Antibody variants against a DUF3783 domain-containing protein

Target, a DUF3783 domain-containing protein from Oscillospiraceae: MTKVLLYNIEKGKAAKIKMLCHKLNIASQTVSKEEFGLKLKSLLGLDDDKTVKADSDFDEEMLYLADFYGAMLNIFLNQLKRQKTPVALKAVKTDTNIEFTSYELYREISAEREVLNNK

Starting antibody Fv, with heavy (HC) and light (LC) chains each numbered sequentially: VH: QVQLVQSGAEVKKPGSSVKVSCKASGYTFTTGLLSWVRQAPGQGLEYLGYILALFDVSNYNDKFKGRVTITADKSTSTAYMELSSLRSEDTAVYYCARQKRPTDLNGLDVWGQGTMVTVSS VL: DVVMTQSPLSLPVTLGQPASISCRSSQSLLRTNGDTLLYWFQQRPGQSPRRLIYKASIRSSGVPDRFSGSGSGTDFTLKISRVEAEDVGVYYCMQELFWPITFGQGTKLEIK

Modelled complex:
């Protein structure tokens, strides 16, 4: 099921992103800070693991884009820009990153951005 | 009843442009993806690109980028594909095909009847 | 681009006999939720393509039971249990998981 997880996004901006998702027939969910230590797989309901890793907080905006495919990713990203609701940290679900917690994902994509910025 | 009805056959000279229309009926045109696919005589299917009329968003296969333009008119539920700088290799049947909603994962479930475009000197 | 490779490219079959068409993708089309974005199309002579199978194994409405799709990951098969005269045509696999949509080369099924 195509779904967007929203992290640390201001209420008004989040409402715009959720409305975009609704128009595209995409599910969306705001992830609470208490859930940042839960595996992404568990957040998506793909298993029953309730383990929450400690020290899993971060404050930066992030989107996790689950089960996007083909044209849908391009459409979604284009519309984020057009409606002036950009989010710098975005990751597409993979077989690897679904095993991460939201915090671990944040660390991965922040590190990748740091490498790109030092080019 | 869901239908995609395309404009008629065209004969064009090299270097010119062609614009093929695809009129949709029987479903909500604006929320579906409308794609274009071509087939040269005796050959396979080749994907050109799509439009989502709801947001006026289109994208093209890189092989055709710069020569193809896909547009839509929401008021008439009609999509258009324009191919410029025509070559003899562009001789093909051009199909429109739709996906009812992008997240349904149904692929290209309804096709138009095809439009033959012949490019010859 | 994801390459879709079909075999055989030409398939002569005796009426009433089974037929099997293979499609291999250069990347896995399987999602963790079990969806596989692999599709089969039939194109009869002089006609538009018609979707036979979506999500690797689900028959489209109006497609006879003799058609079945199977496979996951990178290897897929379309089977026709008992070929009939109306099955003559070209069969294409397609993937929609990766941009752009790509098709296999086609398999021409003929009655011998």
């Amino acid at each position: 099921m195509t779904k967007v997880l929203l992290y640390n996004i201001e209420k008004g901006k989040a409402a715009k992103i959720k409305m975009l998702c609704h128009k595209l027939n995409i599910a969306s969910q705001t992830v609470s800070k208490e859930e940042f230590g839960l595996k992404l797989k568990s957040l998506l309901g793909l298993d029953d693991d309730k383990t929450v890793k400690a020290d899993s907080d971060f404050d930066e905006e992030m989107l996790y884009l689950a089960d996007f495919y083909g044209a849908m990713l391009n459409i979604f990203l284009n519309q984020l820009k057009r409606q002036k609701t950009p989010v710098a940290l975005k990751a597409v679900k993979t077989d690897t990153n679904i095993e991460f917690t939201s915090y671990e994902l944040y660390r991965e994509i922040s590190a990748e951005r740091e490498v790109l910025n030092n080019k | 009843q869901v239908q995609l009805v395309q404009s008629g056959a065209e004969v064009k000279k090299p270097g010119s442009s062609v614009k093929v229309s695809c009129k949709a009926s029987g479903y909500t045109f604006t929320t579906g993806l409308l794609s274009w696919v071509r087939q040269a005589p005796g050959q396979g299917l080749e994907y050109l690109g799509y439009i989502l009329a709801l947001f006026d968003v289109s994208n093209y296969n890189d092989k055709f980028k710069g020569r193809v333009t896909i547009t839509a008119d929401k008021s008439t539920s009609t999509a258009y594909m324009e191919l410029s700088s025509l070559r003899s290799e562009d001789t093909a049947v051009y199909y429109c095909a739709r996906q009812k909603r992008p997240t349904d994962l149904n692929g290209l479930d309804v096709w138009g009847q095809g439009t033959m475009v012949t490019v010859s000197s | 681009d994801v390459v879709m490779t079909q075999s055989p490219l030409s398939l002569p079959v005796t009426l009433g006999q089974p037929a099997s068409i293979s499609c291999r993708s250069s990347q896995s089309l399987l999602r963790t939720n079990g969806d596989t974005l692999l599709y089969w199309f039939q194109q009869r002579p002089g006609q538009s393509p018609r979707r036979l199978i979506y999500k690797a194994s689900i028959r489209s409405s109006g497609v006879p039971d003799r058609f079945s799709g199977s496979g996951s990951g990178t290897d897929f098969t379309l089977k026709i249990s008992r070929v009939e005269a109306e099955d003559v045509g070209v069969y294409y696999c397609m993937q929609e998981l990766f941009w752009p949509i790509t098709f296999g080369q086609g398999t021409k099924l003929e009655i011998k």

Every effect reported here rests on a model's assessment of a predicted interface, so structures and outcomes alike are computed, not measured.

Step 1. Problem: What does HC Pro102→Ile do in CDR-H3? Solution: It is predicted to impair binding, so the starting design remains the current lead. The proline rests against target Met72, and its backbone hydrogen-bonds to target Tyr69. With isoleucine, the model cannot place the antibody reliably. Proline's rigid ring may help shape this loop.

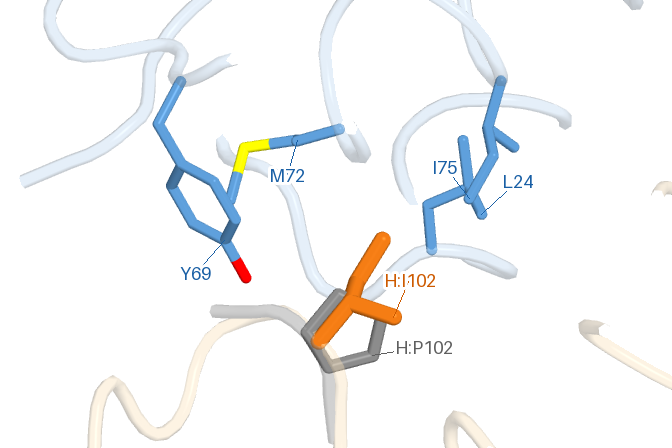
HC Pro102→Ile, with the old side chain in gray, the new one in orange, and target Leu24, Tyr69, Met72 and Ile75 in blue. In every panel, a dashed line is a polar contact in that particular model; the text counts only contacts that most of the models share.

Step 2. Problem: How does HC Phe55→Arg fare in CDR-H2? Solution: Predicted affinity falls sharply, and phenylalanine stays. Its ring nestles among target Leu20, Lys23, Leu24 and Gln79, while its backbone hydrogen-bonds to target Arg82. The arginine variant yields no trustworthy complex, but a positive charge probably suits neither the leucines nor their basic neighbors.

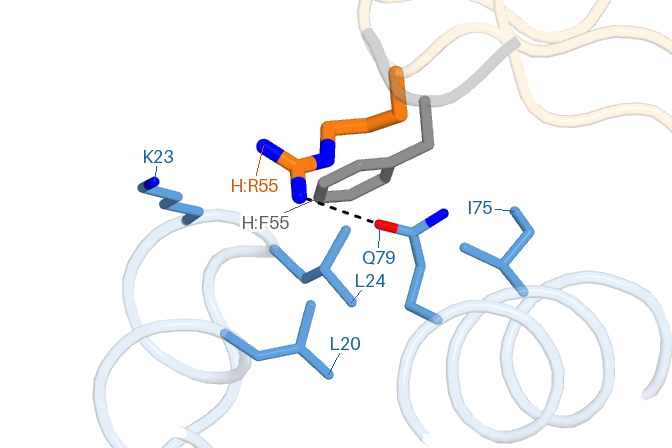
HC Phe55→Arg beside target Leu20, Lys23, Leu24, Ile75 and Gln79.

Step 3. Problem: What follows from LC Trp99→Asp in CDR-L3? Solution: Computed binding hardly moves, and the change is not kept. Tryptophan only grazes target Gly70, whereas aspartate sits against it. Target Tyr69 gains contact with LC Leu97 but loses LC Glu96 and its hydrogen bond to HC Pro102, shifts that may cancel out.

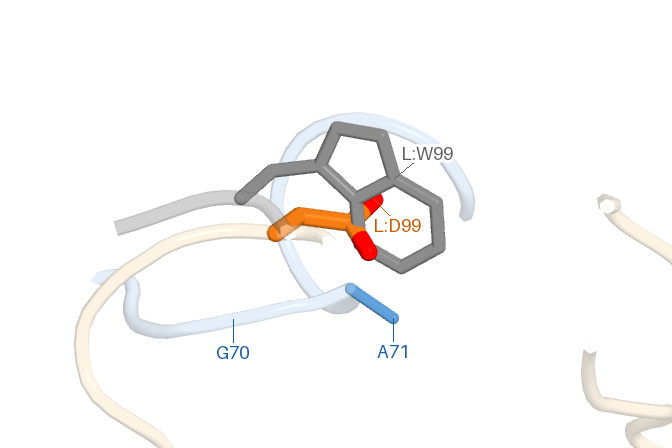
LC Trp99→Asp near target Gly70 and Ala71.

Step 4. Problem: What is the effect of HC Tyr50→Trp in CDR-H2? Solution: The calculation strongly disfavors it, so tyrosine remains. Tyrosine lies against target Ala71 and Ile75 and hydrogen-bonds to target Asn74. Tryptophan is bulkier and lacks the hydroxyl, so it may fit poorly, though the predicted structure is too uncertain to show how.

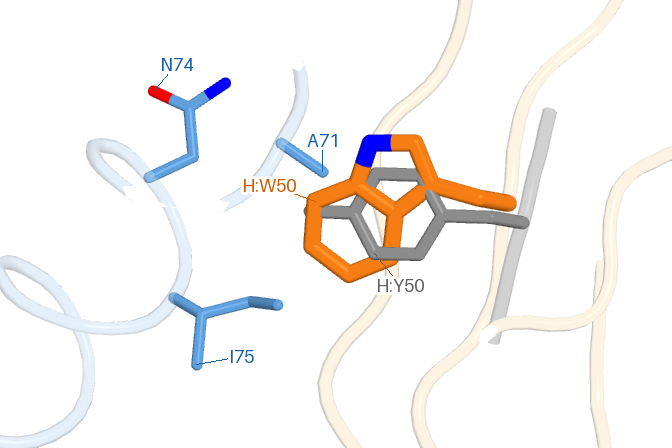
HC Tyr50→Trp with target Ala71, Asn74 and Ile75.

Step 5. Problem: What happens with HC Val57→Phe in CDR-H2? Solution: Predicted affinity rises sharply, making this variant the current lead. Valine contacts target Ile75, while phenylalanine also reaches Asn78 on the same helix. Elsewhere, HC Gln99 gains a hydrogen bond to target Tyr69. The broad ring likely covers helix surface that valine is too short to reach.

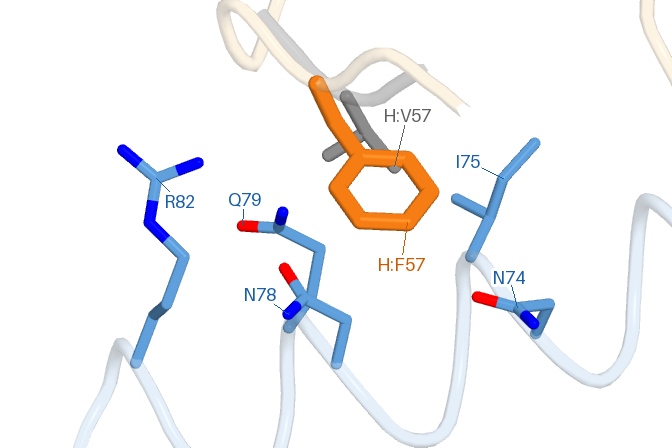
HC Val57→Phe alongside target Asn74, Ile75, Asn78, Gln79 and Arg82.

Step 6. Problem: How does the design respond to HC Asn59→Leu in CDR-H2? Solution: Computed binding goes down, and asparagine is retained. Leucine presses against target Asn74, which asparagine only brushes, and packing grows elsewhere. However, hydrogen bonds disappear from HC Gln99 and Pro102 to target Tyr69, and from HC Thr103 to target Asn25. These polar losses may outweigh the added packing.

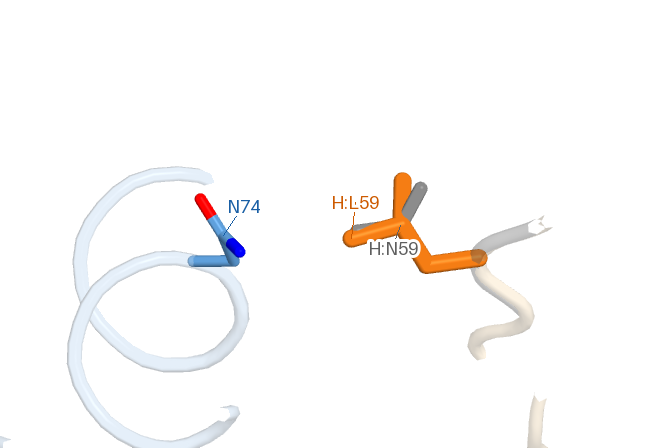
HC Asn59→Leu next to target Asn74.

Step 7. Problem: What does HC Leu105→Val do in CDR-H3? Solution: Predicted affinity is about the same, and the current lead stands. Both side chains lean on target Tyr69, suggesting that either hydrophobic residue can serve. HC Gln99 loses its hydrogen bond to that tyrosine, while HC Phe55 and LC Thr32 gain packing.

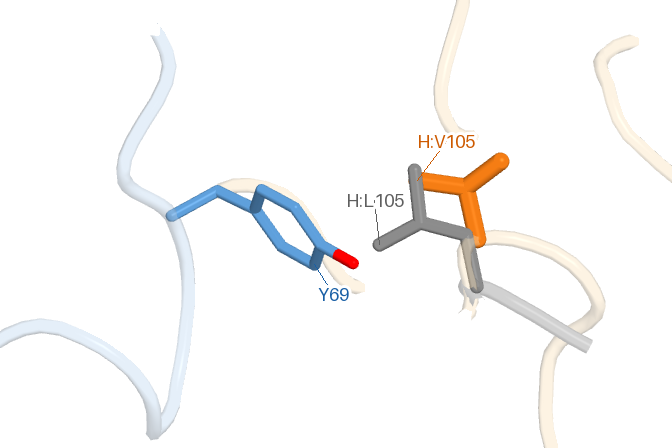
HC Leu105→Val beside target Tyr69.

Step 8. Problem: What comes of HC Phe57→Ile in CDR-H2? Solution: It is predicted to impair binding severely, so phenylalanine stays. Isoleucine holds target Ile75 but gives up Asn78. LC Leu37 also loses target Tyr69, although HC Tyr50 gains a hydrogen bond to target Asn74. Together with valine, this suggests that the position needs a ring's reach as well as hydrophobicity.

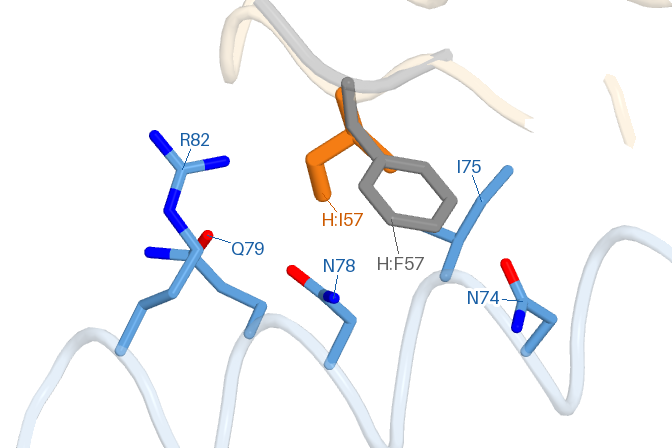
HC Phe57→Ile with target Asn74, Ile75, Asn78, Gln79 and Arg82.

Step 9. Problem: How does LC Arg31→Gly fare in CDR-L1? Solution: Computed binding goes up, and the change joins the current lead. Arginine rests on target Asp67, whereas glycine merely skims target Tyr69. That tyrosine gains a hydrogen bond to the LC Thr32 backbone while losing contacts with HC Gln99, HC Pro102 and LC Glu96. HC Asn59 now hydrogen-bonds to target Asn74, and HC Thr103 meets target Thr2. Removing the side chain may let the loop settle more snugly.

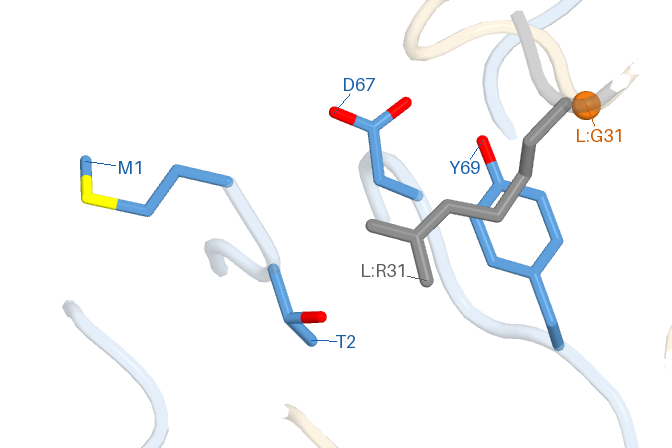
LC Arg31→Gly near target Met1, Thr2, Asp67 and Tyr69.

Step 10. Problem: What is the effect of LC Thr32→Tyr in CDR-L1? Solution: Predicted affinity falls, and threonine is kept. Tyrosine preserves the backbone hydrogen bond to target Tyr69 and spreads over target Lys93, Thr94 and Asp95. It forfeits threonine's side-chain hydrogen bonds to target Asp67 and Tyr69, so a small, well-placed hydroxyl appears worth more than the extra surface.

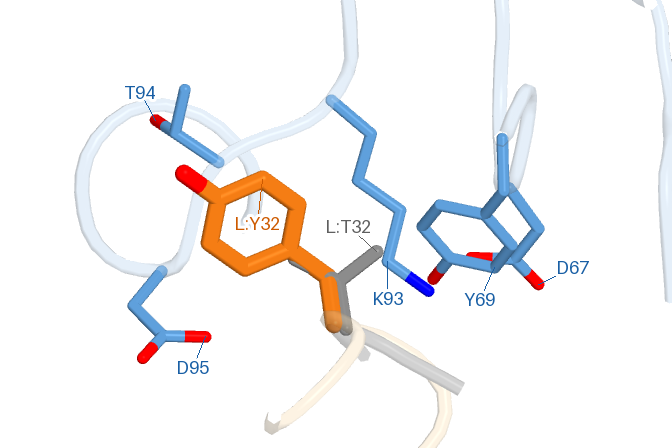
LC Thr32→Tyr among target Asp67, Tyr69, Lys93, Thr94 and Asp95.

Step 11. Problem: What happens with HC Leu52→Phe in CDR-H2? Solution: The change is disfavored by the calculation and set aside. Phenylalanine keeps leucine's contact with target Ile75 and adds target Leu24. Meanwhile, HC Asn59 loses its hydrogen bond to target Asn74, and HC Arg101 and Thr103 part from target Asn25 and Thr2, respectively. The larger ring may nudge other residues out of place.

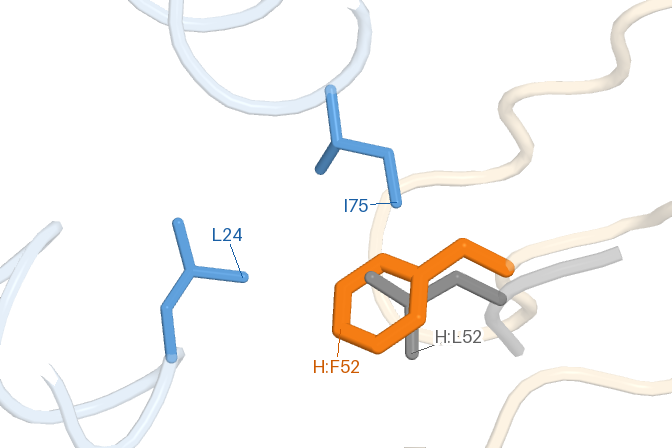
HC Leu52→Phe beside target Leu24 and Ile75.

Step 12. Problem: What follows from HC Tyr50→Asp in CDR-H2? Solution: Computed binding goes down, leaving the current lead in place. Tyrosine covers target Ala71 and Ile75, but aspartate scarcely reaches the alanine. LC Asn33 also loses a hydrogen bond to target Tyr69. Despite some new packing elsewhere, a short, charged side chain seems a poor match for this nonpolar patch.

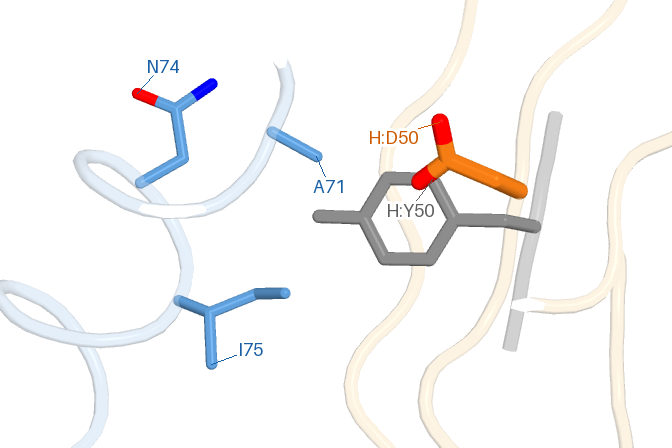
HC Tyr50→Asp with target Ala71, Asn74 and Ile75.

Step 13. Problem: What does LC Glu96→Asn do in CDR-L3? Solution: It is predicted to improve binding and is carried forward. Both residues make only glancing contact with target Tyr69 and Gly70. LC Thr32 gains packing against target Lys93 and Thr94, while CDR-H3 loses contacts with target Asn25 and Tyr69. Removing a negative charge may help, but the contacts offer no clear explanation.

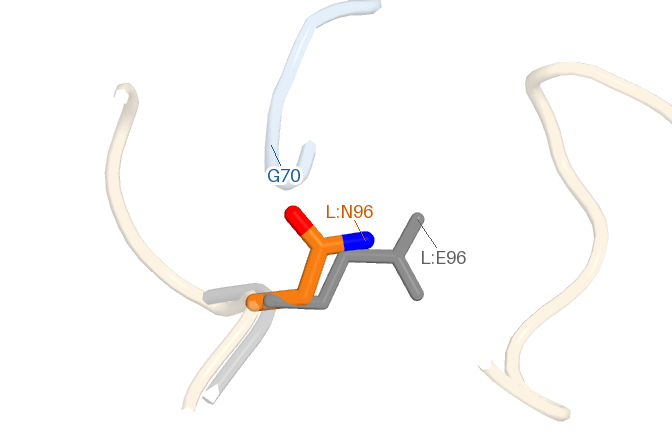
LC Glu96→Asn near target Gly70.

Step 14. Problem: How does the design respond to LC Leu30→Val in CDR-L1? Solution: Computed binding is essentially unchanged, and leucine stays. Neither side chain consistently touches the target, which probably explains the indifference, even though HC Arg101 regains contact with target Asn25.

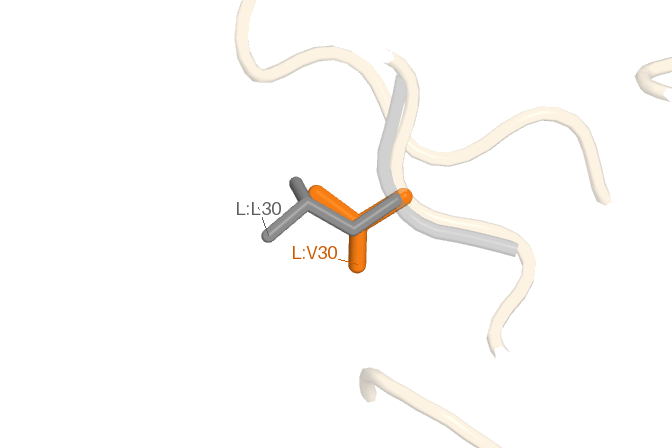
LC Leu30→Val, with no target residue close enough to be drawn.

Step 15. Problem: What comes of LC Gly31→Tyr in CDR-L1? Solution: Predicted affinity falls steeply, so glycine remains. Where glycine hardly meets the target, tyrosine lies against target Asp67, Phe68 and Tyr69 and hydrogen-bonds to the Asp67 and Phe68 backbone. Yet LC Thr32 loses its hydrogen bonds to target Tyr69, which pairs with HC Gln99 and Pro102 instead, and that proline leaves target Met72. As with arginine, bulk here seems to disturb the neighboring threonine.

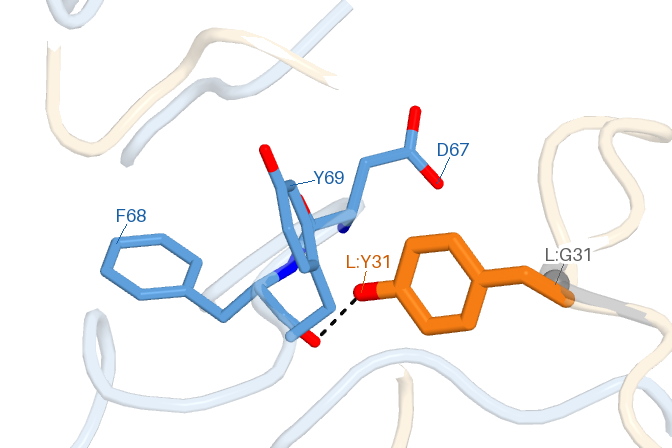
LC Gly31→Tyr alongside target Asp67, Phe68 and Tyr69.

The best design overall combines HC Val57→Phe, LC Arg31→Gly and LC Glu96→Asn, and its predicted binding is far better than that of the start, with a confidently modelled interface: VH: QVQLVQSGAEVKKPGSSVKVSCKASGYTFTTGLLSWVRQAPGQGLEYLGYILALFDFSNYNDKFKGRVTITADKSTSTAYMELSSLRSEDTAVYYCARQKRPTDLNGLDVWGQGTMVTVSS VL: DVVMTQSPLSLPVTLGQPASISCRSSQSLLGTNGDTLLYWFQQRPGQSPRRLIYKASIRSSGVPDRFSGSGSGTDFTLKISRVEAEDVGVYYCMQNLFWPITFGQGTKLEIK

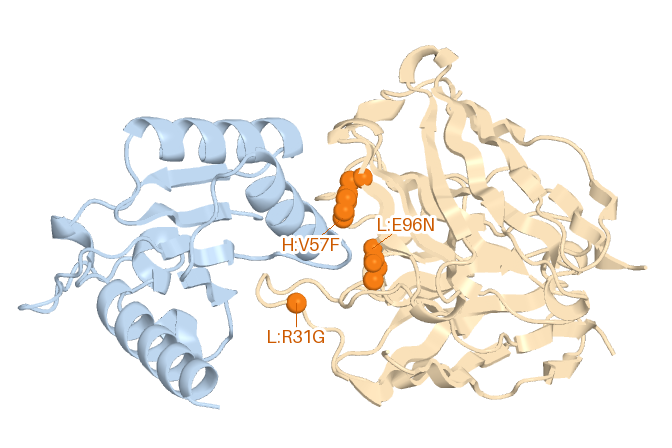
The whole final complex, with the target in pale blue, the binder in pale orange, and the side chains that differ from the start as orange spheres.

What does this target want from a binder? On its helices, the predictions favor a fitted hydrophobic surface from CDR-H2. HC Phe55 sits among target Leu20, Lys23, Leu24 and Gln79, HC Tyr50 covers target Ala71 and Ile75, and HC Phe57 spans target Asn74, Ile75 and Asn78. Around these rings, the calculation prefers the moderate size of HC Leu52, the polar amide of HC Asn59, and HC Pro102 against target Met72.

At the target loop bearing Asp67 and Tyr69, the predictions favor small residues and hydrogen bonds. LC Gly31 appears to leave room for LC Thr32 and Asn33 to bond with target Tyr69, while LC Leu37 and Leu97 flank its ring and the LC Leu97 backbone pairs with target Gly70. Neutral asparagine is preferred to glutamate at LC 96.

The predictions argue against charge at HC 50 or 55, short branched side chains at HC 57, and added bulk at HC 50, HC 52, LC 31 or LC 32. Several disfavored changes add packing while costing existing hydrogen bonds, so each is best judged across the whole interface.